Researcher: The target is diaminopimelate epimerase from Lachnospiraceae: MARQIIFHKYQGTENGFLIYDIRKNGGEMNDGLLHMIQSRNFGMDLDGILVGPYLIDGSLKMKLLDRQGNEVSMKKESADVPVSYMKEAGYLPGECPQMEQRPEKIYCWC

The starting binder is a nanobody, numbered sequentially along its chain: QVQLVESGGGLVQVGGSLRLSCVVSGSISSLQFMGWYRQAPGKRREMVADIIFTGNTFYAGSVKGRFTISRDNAKKTSYLQMNNVKPEDTGVYYCRLQSSGDYWGQGTQVTVSS

Computed backbone of the complex, before any changes:
Amino acid sequence: MARQIIFHKYQGTENGFLIYDIRKNGGEMNDGLLHMIQSRNFGMDLDGILVGPYLIDGSLKMKLLDRQGNEVSMKKESADVPVSYMKEAGYLPGECPQMEQRPEKIYCWC
Amino acid sequence: QVQLVESGGGLVQVGGSLRLSCVVSGSISSLQFMGWYRQAPGKRREMVADIIFTGNTFYAGSVKGRFTISRDNAKKTSYLQMNNVKPEDTGVYYCRLQSSGDYWGQGTQVTVSS
């Protein structure tokens, strides 16, 4: 039976991301899921896929992957997106900043 | 030096219950994830449950509603309560601590018999 996979879709005025939460999905992103993402149109052009959260060097962070699955640096203009997601999802304390567009949940069967 | 010691593994009948424990020794930061992973023969290690420093919990779909992760920060211990176990729950269960480093226990065998 196919497993249900949860993505969160963020679309701002100048950026768009899929968010793959490794806790909610019960595991790491894999090549099969990446291939599925590359083969589908999620109603937007994507700047990348945010994966995580991970605890890196004492800080909670999300990795940004390009369409090929390579880790790339987050643009300064988009740096608030992973933090806002982590606050809304309950990983970080504090108030969720106002966002132009809230992430929406997308269910996929793989 | 951070060390993780699992206990509580063993043989359990289908439909039964088992409680796993993982005690952490050494110094750890307040920012941590404590989790349980499992590996069946010939399969990749998979996440079972995770509990983060805010108290929020996360579960693999295959165990949601049957397993419960909890922790006792004073004892630096995480627990995995396994209820209504199924044959597919058989495997080696590993405790994981993500803190300033990424640490794994040695693993404890859980075998579900019919």

Modeller: All the structures and binding changes here are computed predictions, not experimental observations.

Researcher: The first candidate changes the binder's F to L at position 58, in CDR2, and S to F at position 99, in CDR3. The starting design has no reliable pose, so their original contacts are unknown. Does the pair improve binding, or is it a liability?

Modeller: It's a predicted liability. The candidate can't be placed reliably either, so contacts don't explain the loss. The starting design stays as the parent.

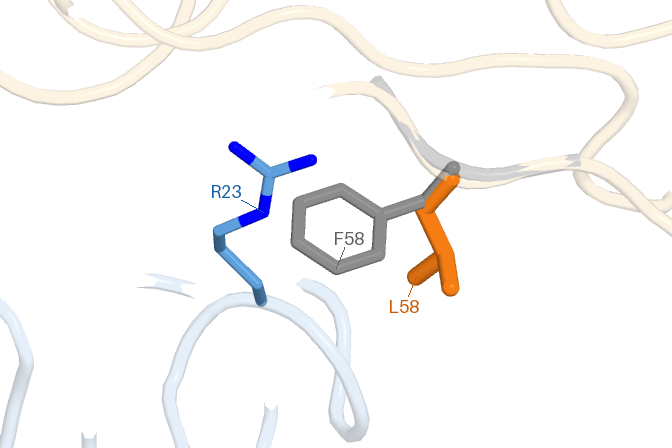
F to L at position 58 near target R23, with the old binder laid onto the new pose, the old side chain gray, the new one orange and target residues blue. The close-ups each come from a single predicted structure, whose polar contacts are dashed; the text counts only contacts that most of the models share.

Researcher: Is D to G at position 50, in CDR2, favourable or unfavourable for binding?

Modeller: Unfavourable, by prediction. The edit removes a negative charge and allows more backbone flexibility, but with both poses uncertain I can't tie either effect to the result.

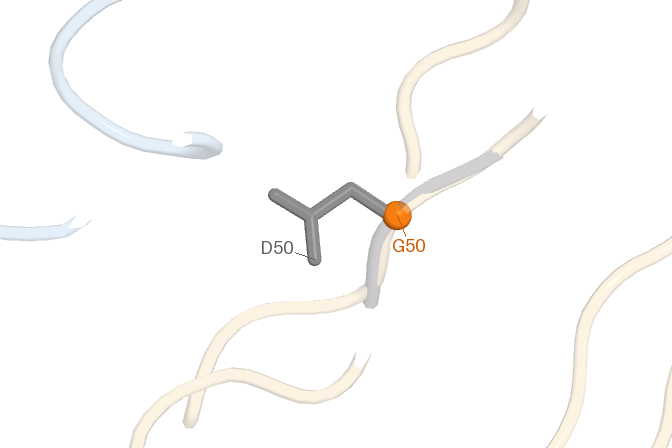
D to G at position 50, with the old binder laid onto the new pose and no target residue close enough to draw.

Researcher: What's the verdict on T to V at position 54 with N to F at position 56, both in CDR2?

Modeller: Unfavourable, with weaker binding predicted. Two polar side chains become hydrophobic, yet no dependable pose emerges, and neither edit can be singled out.

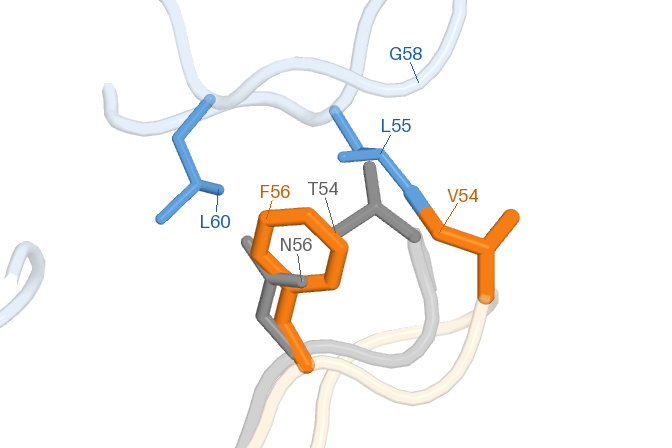
T to V at position 54 and N to F at position 56 near target L55, G58 and L60, with the old binder laid onto the new pose.

Researcher: Is the interaction likely to be reinforced by D to Q at position 50?

Modeller: No, it's predicted to be undermined. Glutamine replaces the carboxylate with a longer, neutral amide, but the placement is too uncertain to show why that hurts.

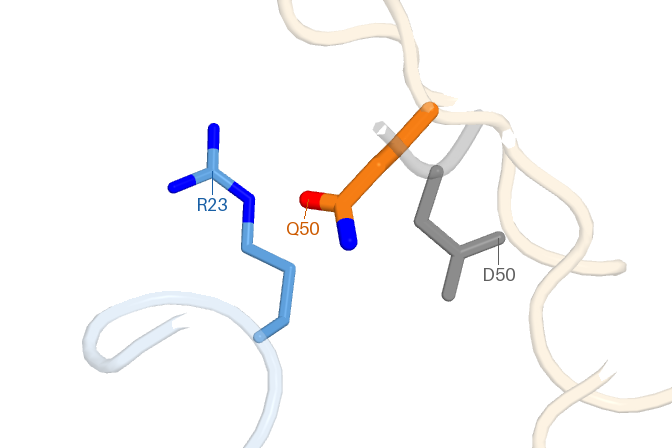
D to Q at position 50, with target R23.

Researcher: True or false: N to Y at position 56 with F to Q at position 58 would boost affinity.

Modeller: False; predicted affinity goes down. CDR2 gains an aromatic ring in one place and loses one in another, with no trustworthy contacts to interpret.

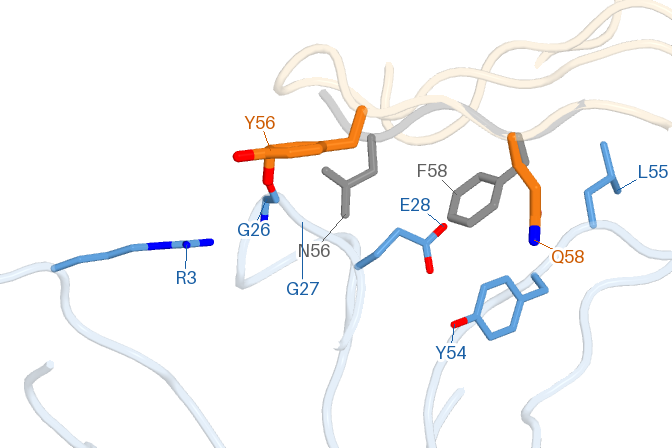
N to Y at position 56 and F to Q at position 58 near target R3, G26, G27, E28, Y54 and L55, with the old binder laid onto the new pose.

Researcher: Which way does affinity shift with F to W at position 33, in CDR1, and Q to D at position 98, in CDR3?

Modeller: Downward; it's expected to drop. With the larger ring and added acid the pose remains unresolved, and so does the cause. The parent is still the starting design.

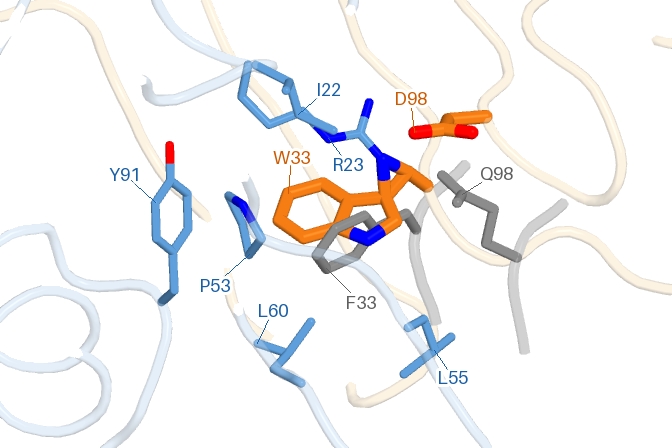
F to W at position 33 and Q to D at position 98, with target I22, R23, P53, L55, L60 and Y91.

Researcher: Does I to V at position 52 with N to V at position 56, both in CDR2, improve binding, or is it a liability?

Modeller: It improves predicted binding greatly, and the binder now takes a well-defined pose. Its V52 rests against target Y91, and its V56 against target G90. Compact hydrophobic side chains plausibly suit this target loop, where glycine lets a partner approach closely, though I can't divide the credit between the edits. This candidate becomes the parent.

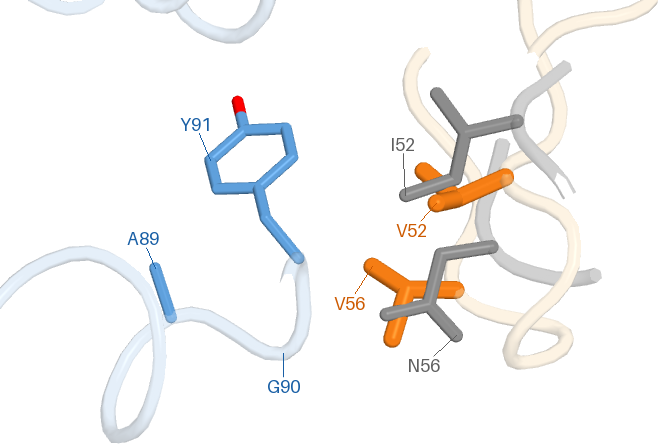
I to V at position 52 and N to V at position 56, with target A89, G90 and Y91.

Researcher: In this parent, binder D50 forms a salt bridge with target R23, on a helix. Is D to W at position 50 favourable or unfavourable?

Modeller: Unfavourable in the predictions. W50 lies against target R23, but the salt bridge is gone. Contact with a large ring apparently doesn't repay the loss of an opposite charge beside the arginine.

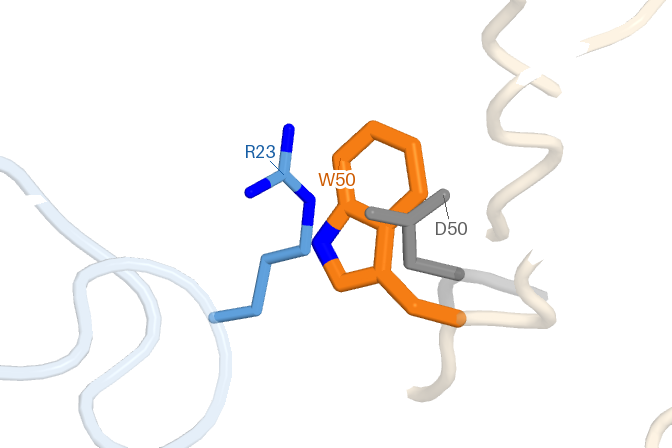
D to W at position 50, with target R23.

Researcher: Binder F33 sits against target R23, L55, L60 and Y91. What's the verdict on F to V at position 33, together with D to S at position 50, the salt bridge position?

Modeller: Unfavourable, with much weaker binding predicted and no settled pose. Serine can't supply the charge and valine covers less surface than phenylalanine, so either edit could contribute.

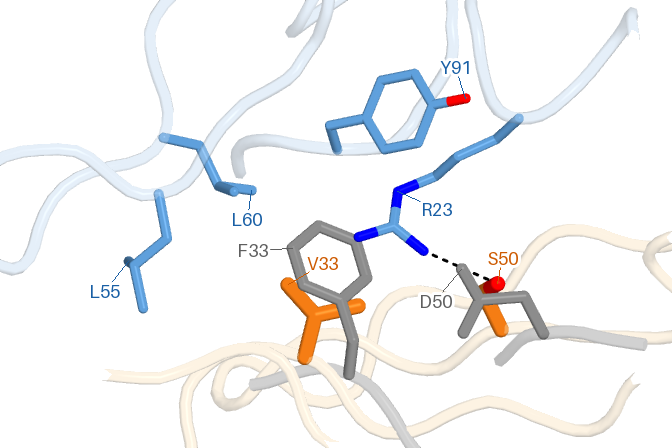
F to V at position 33 and D to S at position 50, with target R23, L55, L60 and Y91.

Researcher: Binder L31, in CDR1, makes no consistent target contact, while D50 pairs with target R23. Is the interaction likely to be reinforced by L to V at position 31 with D to S at position 50?

Modeller: No, it's predicted to be severely undermined, and the pose again becomes uncertain. This candidate and the previous one share S50, which points toward the lost salt bridge without isolating it.

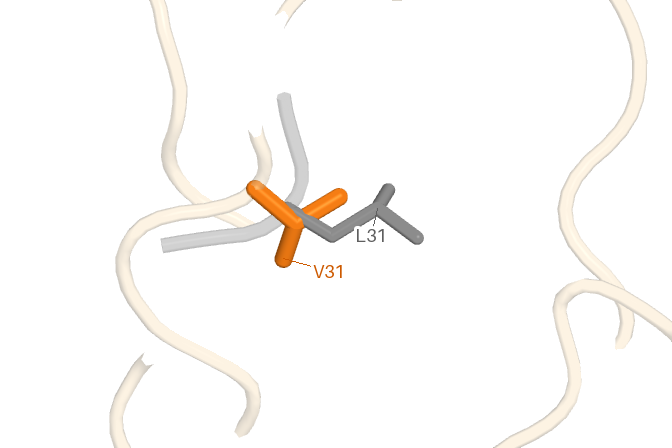
L to V at position 31, with the candidate laid onto the parent's pose and no target residue close enough to draw.

Researcher: The parent still has F33 against target R23, L55, L60 and Y91, and its G101, in CDR3, has no regular partner. True or false: F to V at position 33 with G to N at position 101 would boost affinity.

Modeller: True, computed affinity goes up. V33 contacts target L60, and N101 just grazes target L55. Elsewhere, the binder's framework M47 and its D50 gain packing against target R23, and its T54 against target L92. Removing the bulky ring may let these residues settle closer, although N101 could also contribute. Both edits go into the new parent.

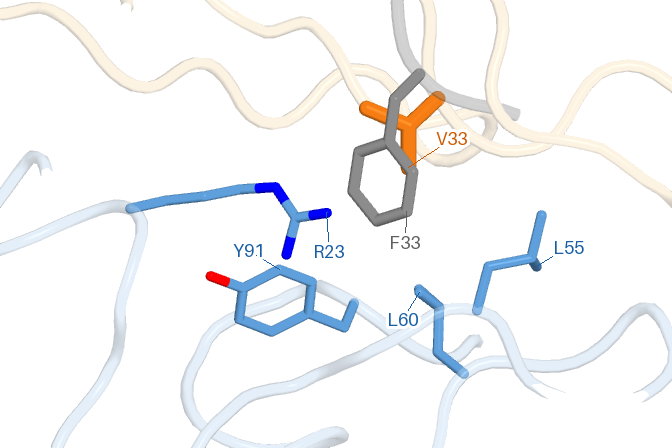
F to V at position 33, with target R23, L55, L60 and Y91.

Researcher: Binder L31 still has no lasting contact. Predict the direction in which L to V at position 31, alone, shifts affinity.

Modeller: Upward; affinity is expected to rise. V31 brushes target L55 and L60, on strands, and G58 in the loop between them. The shorter side chain may fit more easily, but such light contacts explain little. V31 and V33 have now each appeared in an improved design that keeps D50, strengthening the suspicion against S50. This candidate is the new parent.

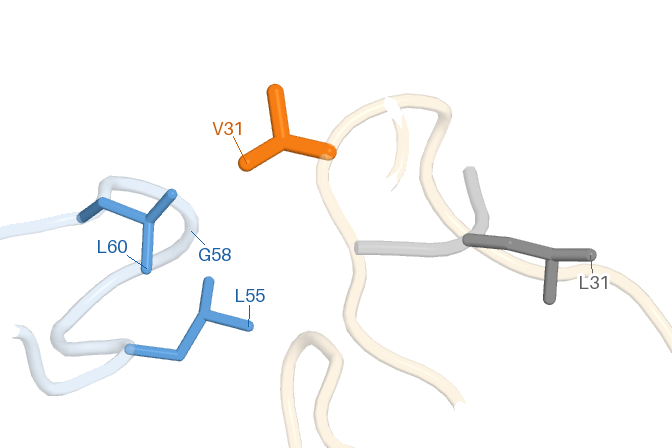
L to V at position 31 near target L55, G58 and L60, with the old binder laid onto the new pose.

Researcher: Besides those light contacts from V31, the binder has F58 against target R23, K24 and Y91. Does V to T at position 31 with F to W at position 58 improve binding, or is it a liability?

Modeller: It's a large predicted liability, leaving no reliable pose. Tryptophan may be too bulky for the space phenylalanine occupies, or threonine's hydroxyl may sit poorly beside the target's leucines. Neither edit is kept.

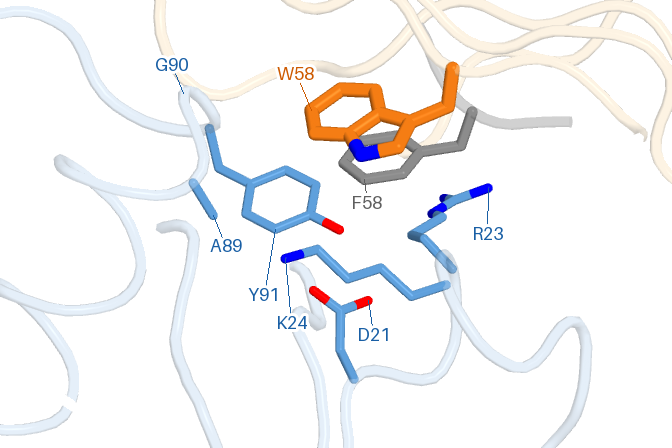
F to W at position 58, with target D21, R23, K24, A89, G90 and Y91.

Researcher: Binder F53, in CDR2, lies against target P93. Is F to I at position 53 favourable or unfavourable?

Modeller: Strongly unfavourable, as modelled. I53 only skims target Y91. Binder T54 picks up target P93, and binder V33 gains packing on target L60, but these don't compensate. A flat aromatic face stacks well against a proline ring, and branched isoleucine probably can't reproduce that fit despite being hydrophobic.

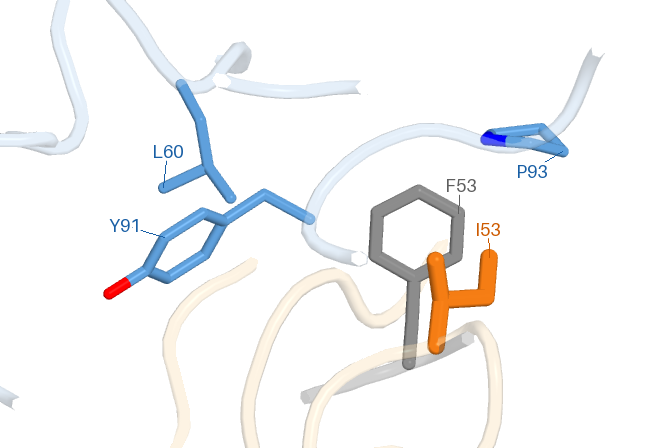
F to I at position 53, with target L60, Y91 and P93.

Researcher: Binder D50 has both packing and a salt bridge with target R23, while binder S99 has only a glancing contact with target L55. What's the verdict on D to L at position 50 with S to L at position 99?

Modeller: Unfavourable, with far weaker binding predicted and no clear placement. Leucine is close to aspartate in shape but uncharged, so the missing salt bridge is a likely cause. L99 may add to the loss.

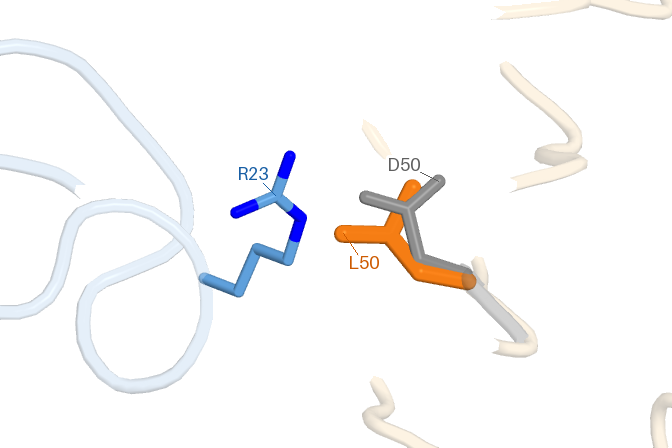
D to L at position 50 near target R23, with the candidate laid onto the parent's pose.

Researcher: Binder T54 hydrogen-bonds to the backbone of target G90 and rests against target L92. Is the interaction likely to be reinforced by T to M at position 54?

Modeller: No, it's predicted to be badly undermined, and the pose is no longer dependable. Methionine lacks threonine's hydroxyl, and its longer side chain may not fit so near the target's backbone.

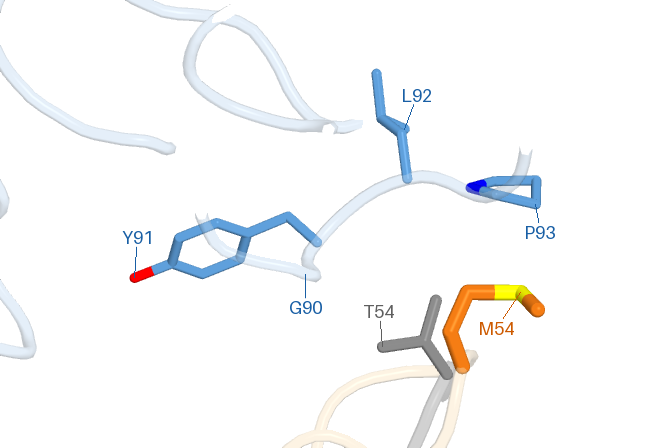
T to M at position 54, with target G90, Y91, L92 and P93.

Researcher: The parent keeps D50 paired with target R23, and F53 against target P93. True or false: D to F at position 50 with F to R at position 53 would boost affinity.

Modeller: False; predicted affinity falls steeply, and the binder can't be placed with confidence. The candidate gives up both the acid facing the arginine and the ring facing the proline. Separate replacements at each position also do worse, so both losses plausibly matter.

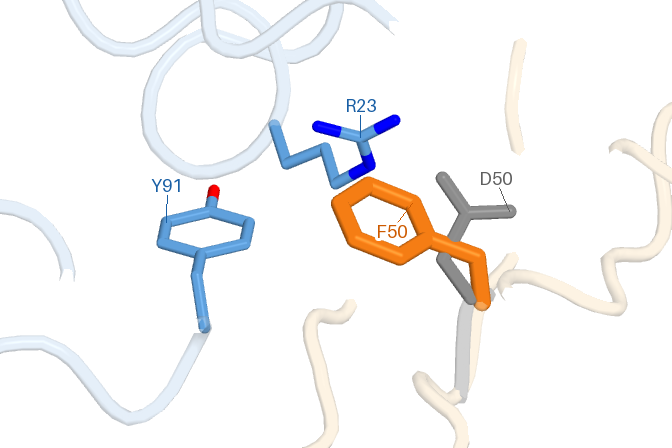
D to F at position 50 near target R23 and Y91, with the candidate laid onto the parent's pose.

Researcher: Binder V56 sits against target G90. In which direction does V to A at position 56 shift affinity?

Modeller: Neither direction; predicted affinity is about unchanged. A56 still meets target G90, suggesting that a methyl group is enough for this contact. The parent keeps V56.

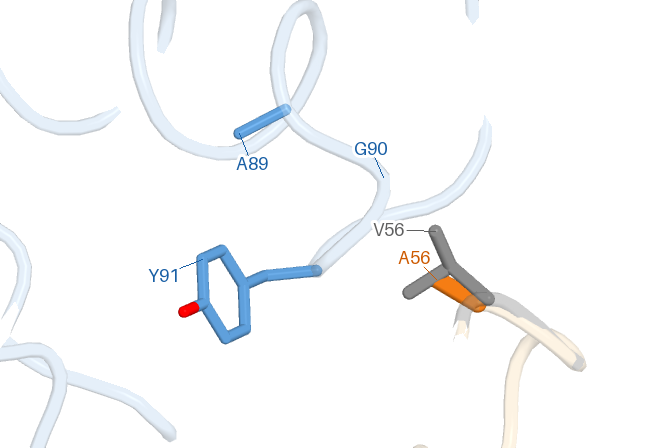
V to A at position 56, with target A89, G90 and Y91.

Researcher: Binder T54 still has its hydrogen bond to target G90 and its contact with target L92. Does T to L at position 54 improve binding, or is it a liability?

Modeller: It's a major predicted liability, with no well-defined pose. Like methionine, leucine adds hydrophobic bulk and removes the hydroxyl. The position seems to need a small hydrogen-bonding side chain, though these edits don't separate size from polarity.

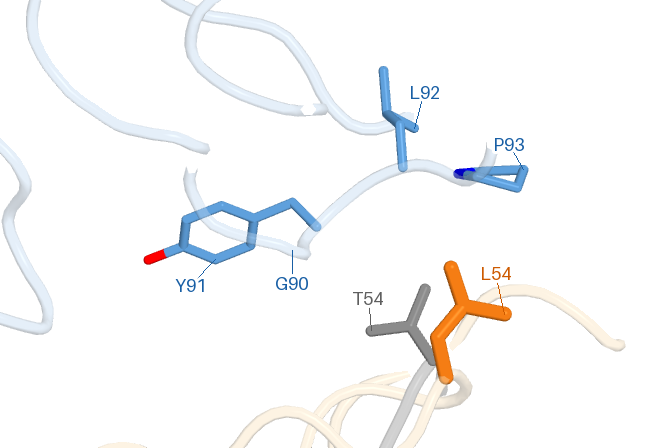
T to L at position 54, with target G90, Y91, L92 and P93.

Researcher: Which design is best overall?

Modeller: The current parent, which has a confidently modelled interface and is predicted to bind far better than the start. It carries L to V at position 31, F to V at position 33, I to V at position 52, N to V at position 56 and G to N at position 101.

Its sequence is: QVQLVESGGGLVQVGGSLRLSCVVSGSISSVQVMGWYRQAPGKRREMVADIVFTGVTFYAGSVKGRFTISRDNAKKTSYLQMNNVKPEDTGVYYCRLQSSNDYWGQGTQVTVSS

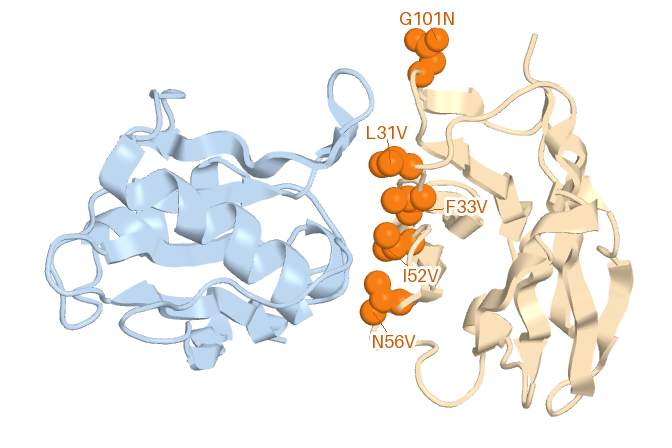
The whole final complex, with the target pale blue, the binder pale orange and the side chains that differ from the start as orange spheres.

Researcher: What does this target want from a binder?

Modeller: The predictions favour a binder that engages target R23 and the target loop from G90 to P93, mainly through CDR2. Facing R23, they favour aspartate at binder position 50 for the salt bridge. Around it, binder M47 packs against that arginine, binder Q98 hydrogen-bonds to it, and binder F58 spans target R23, K24 and Y91, though no candidate isolates the contribution of those three binder residues.

Along the loop, they favour a compact valine at binder position 52 against target Y91, an aromatic ring at 53 against target P93, threonine at 54 for the backbone of target G90, and valine or alanine at 56. In CDR1, they favour valine at 31 near the target's leucines, and valine at 33 when paired with N101 in CDR3.

They argue against removing the charge at binder position 50, losing the ring at 53, putting a larger hydrophobic side chain at 54, or combining threonine at 31 with tryptophan at 58.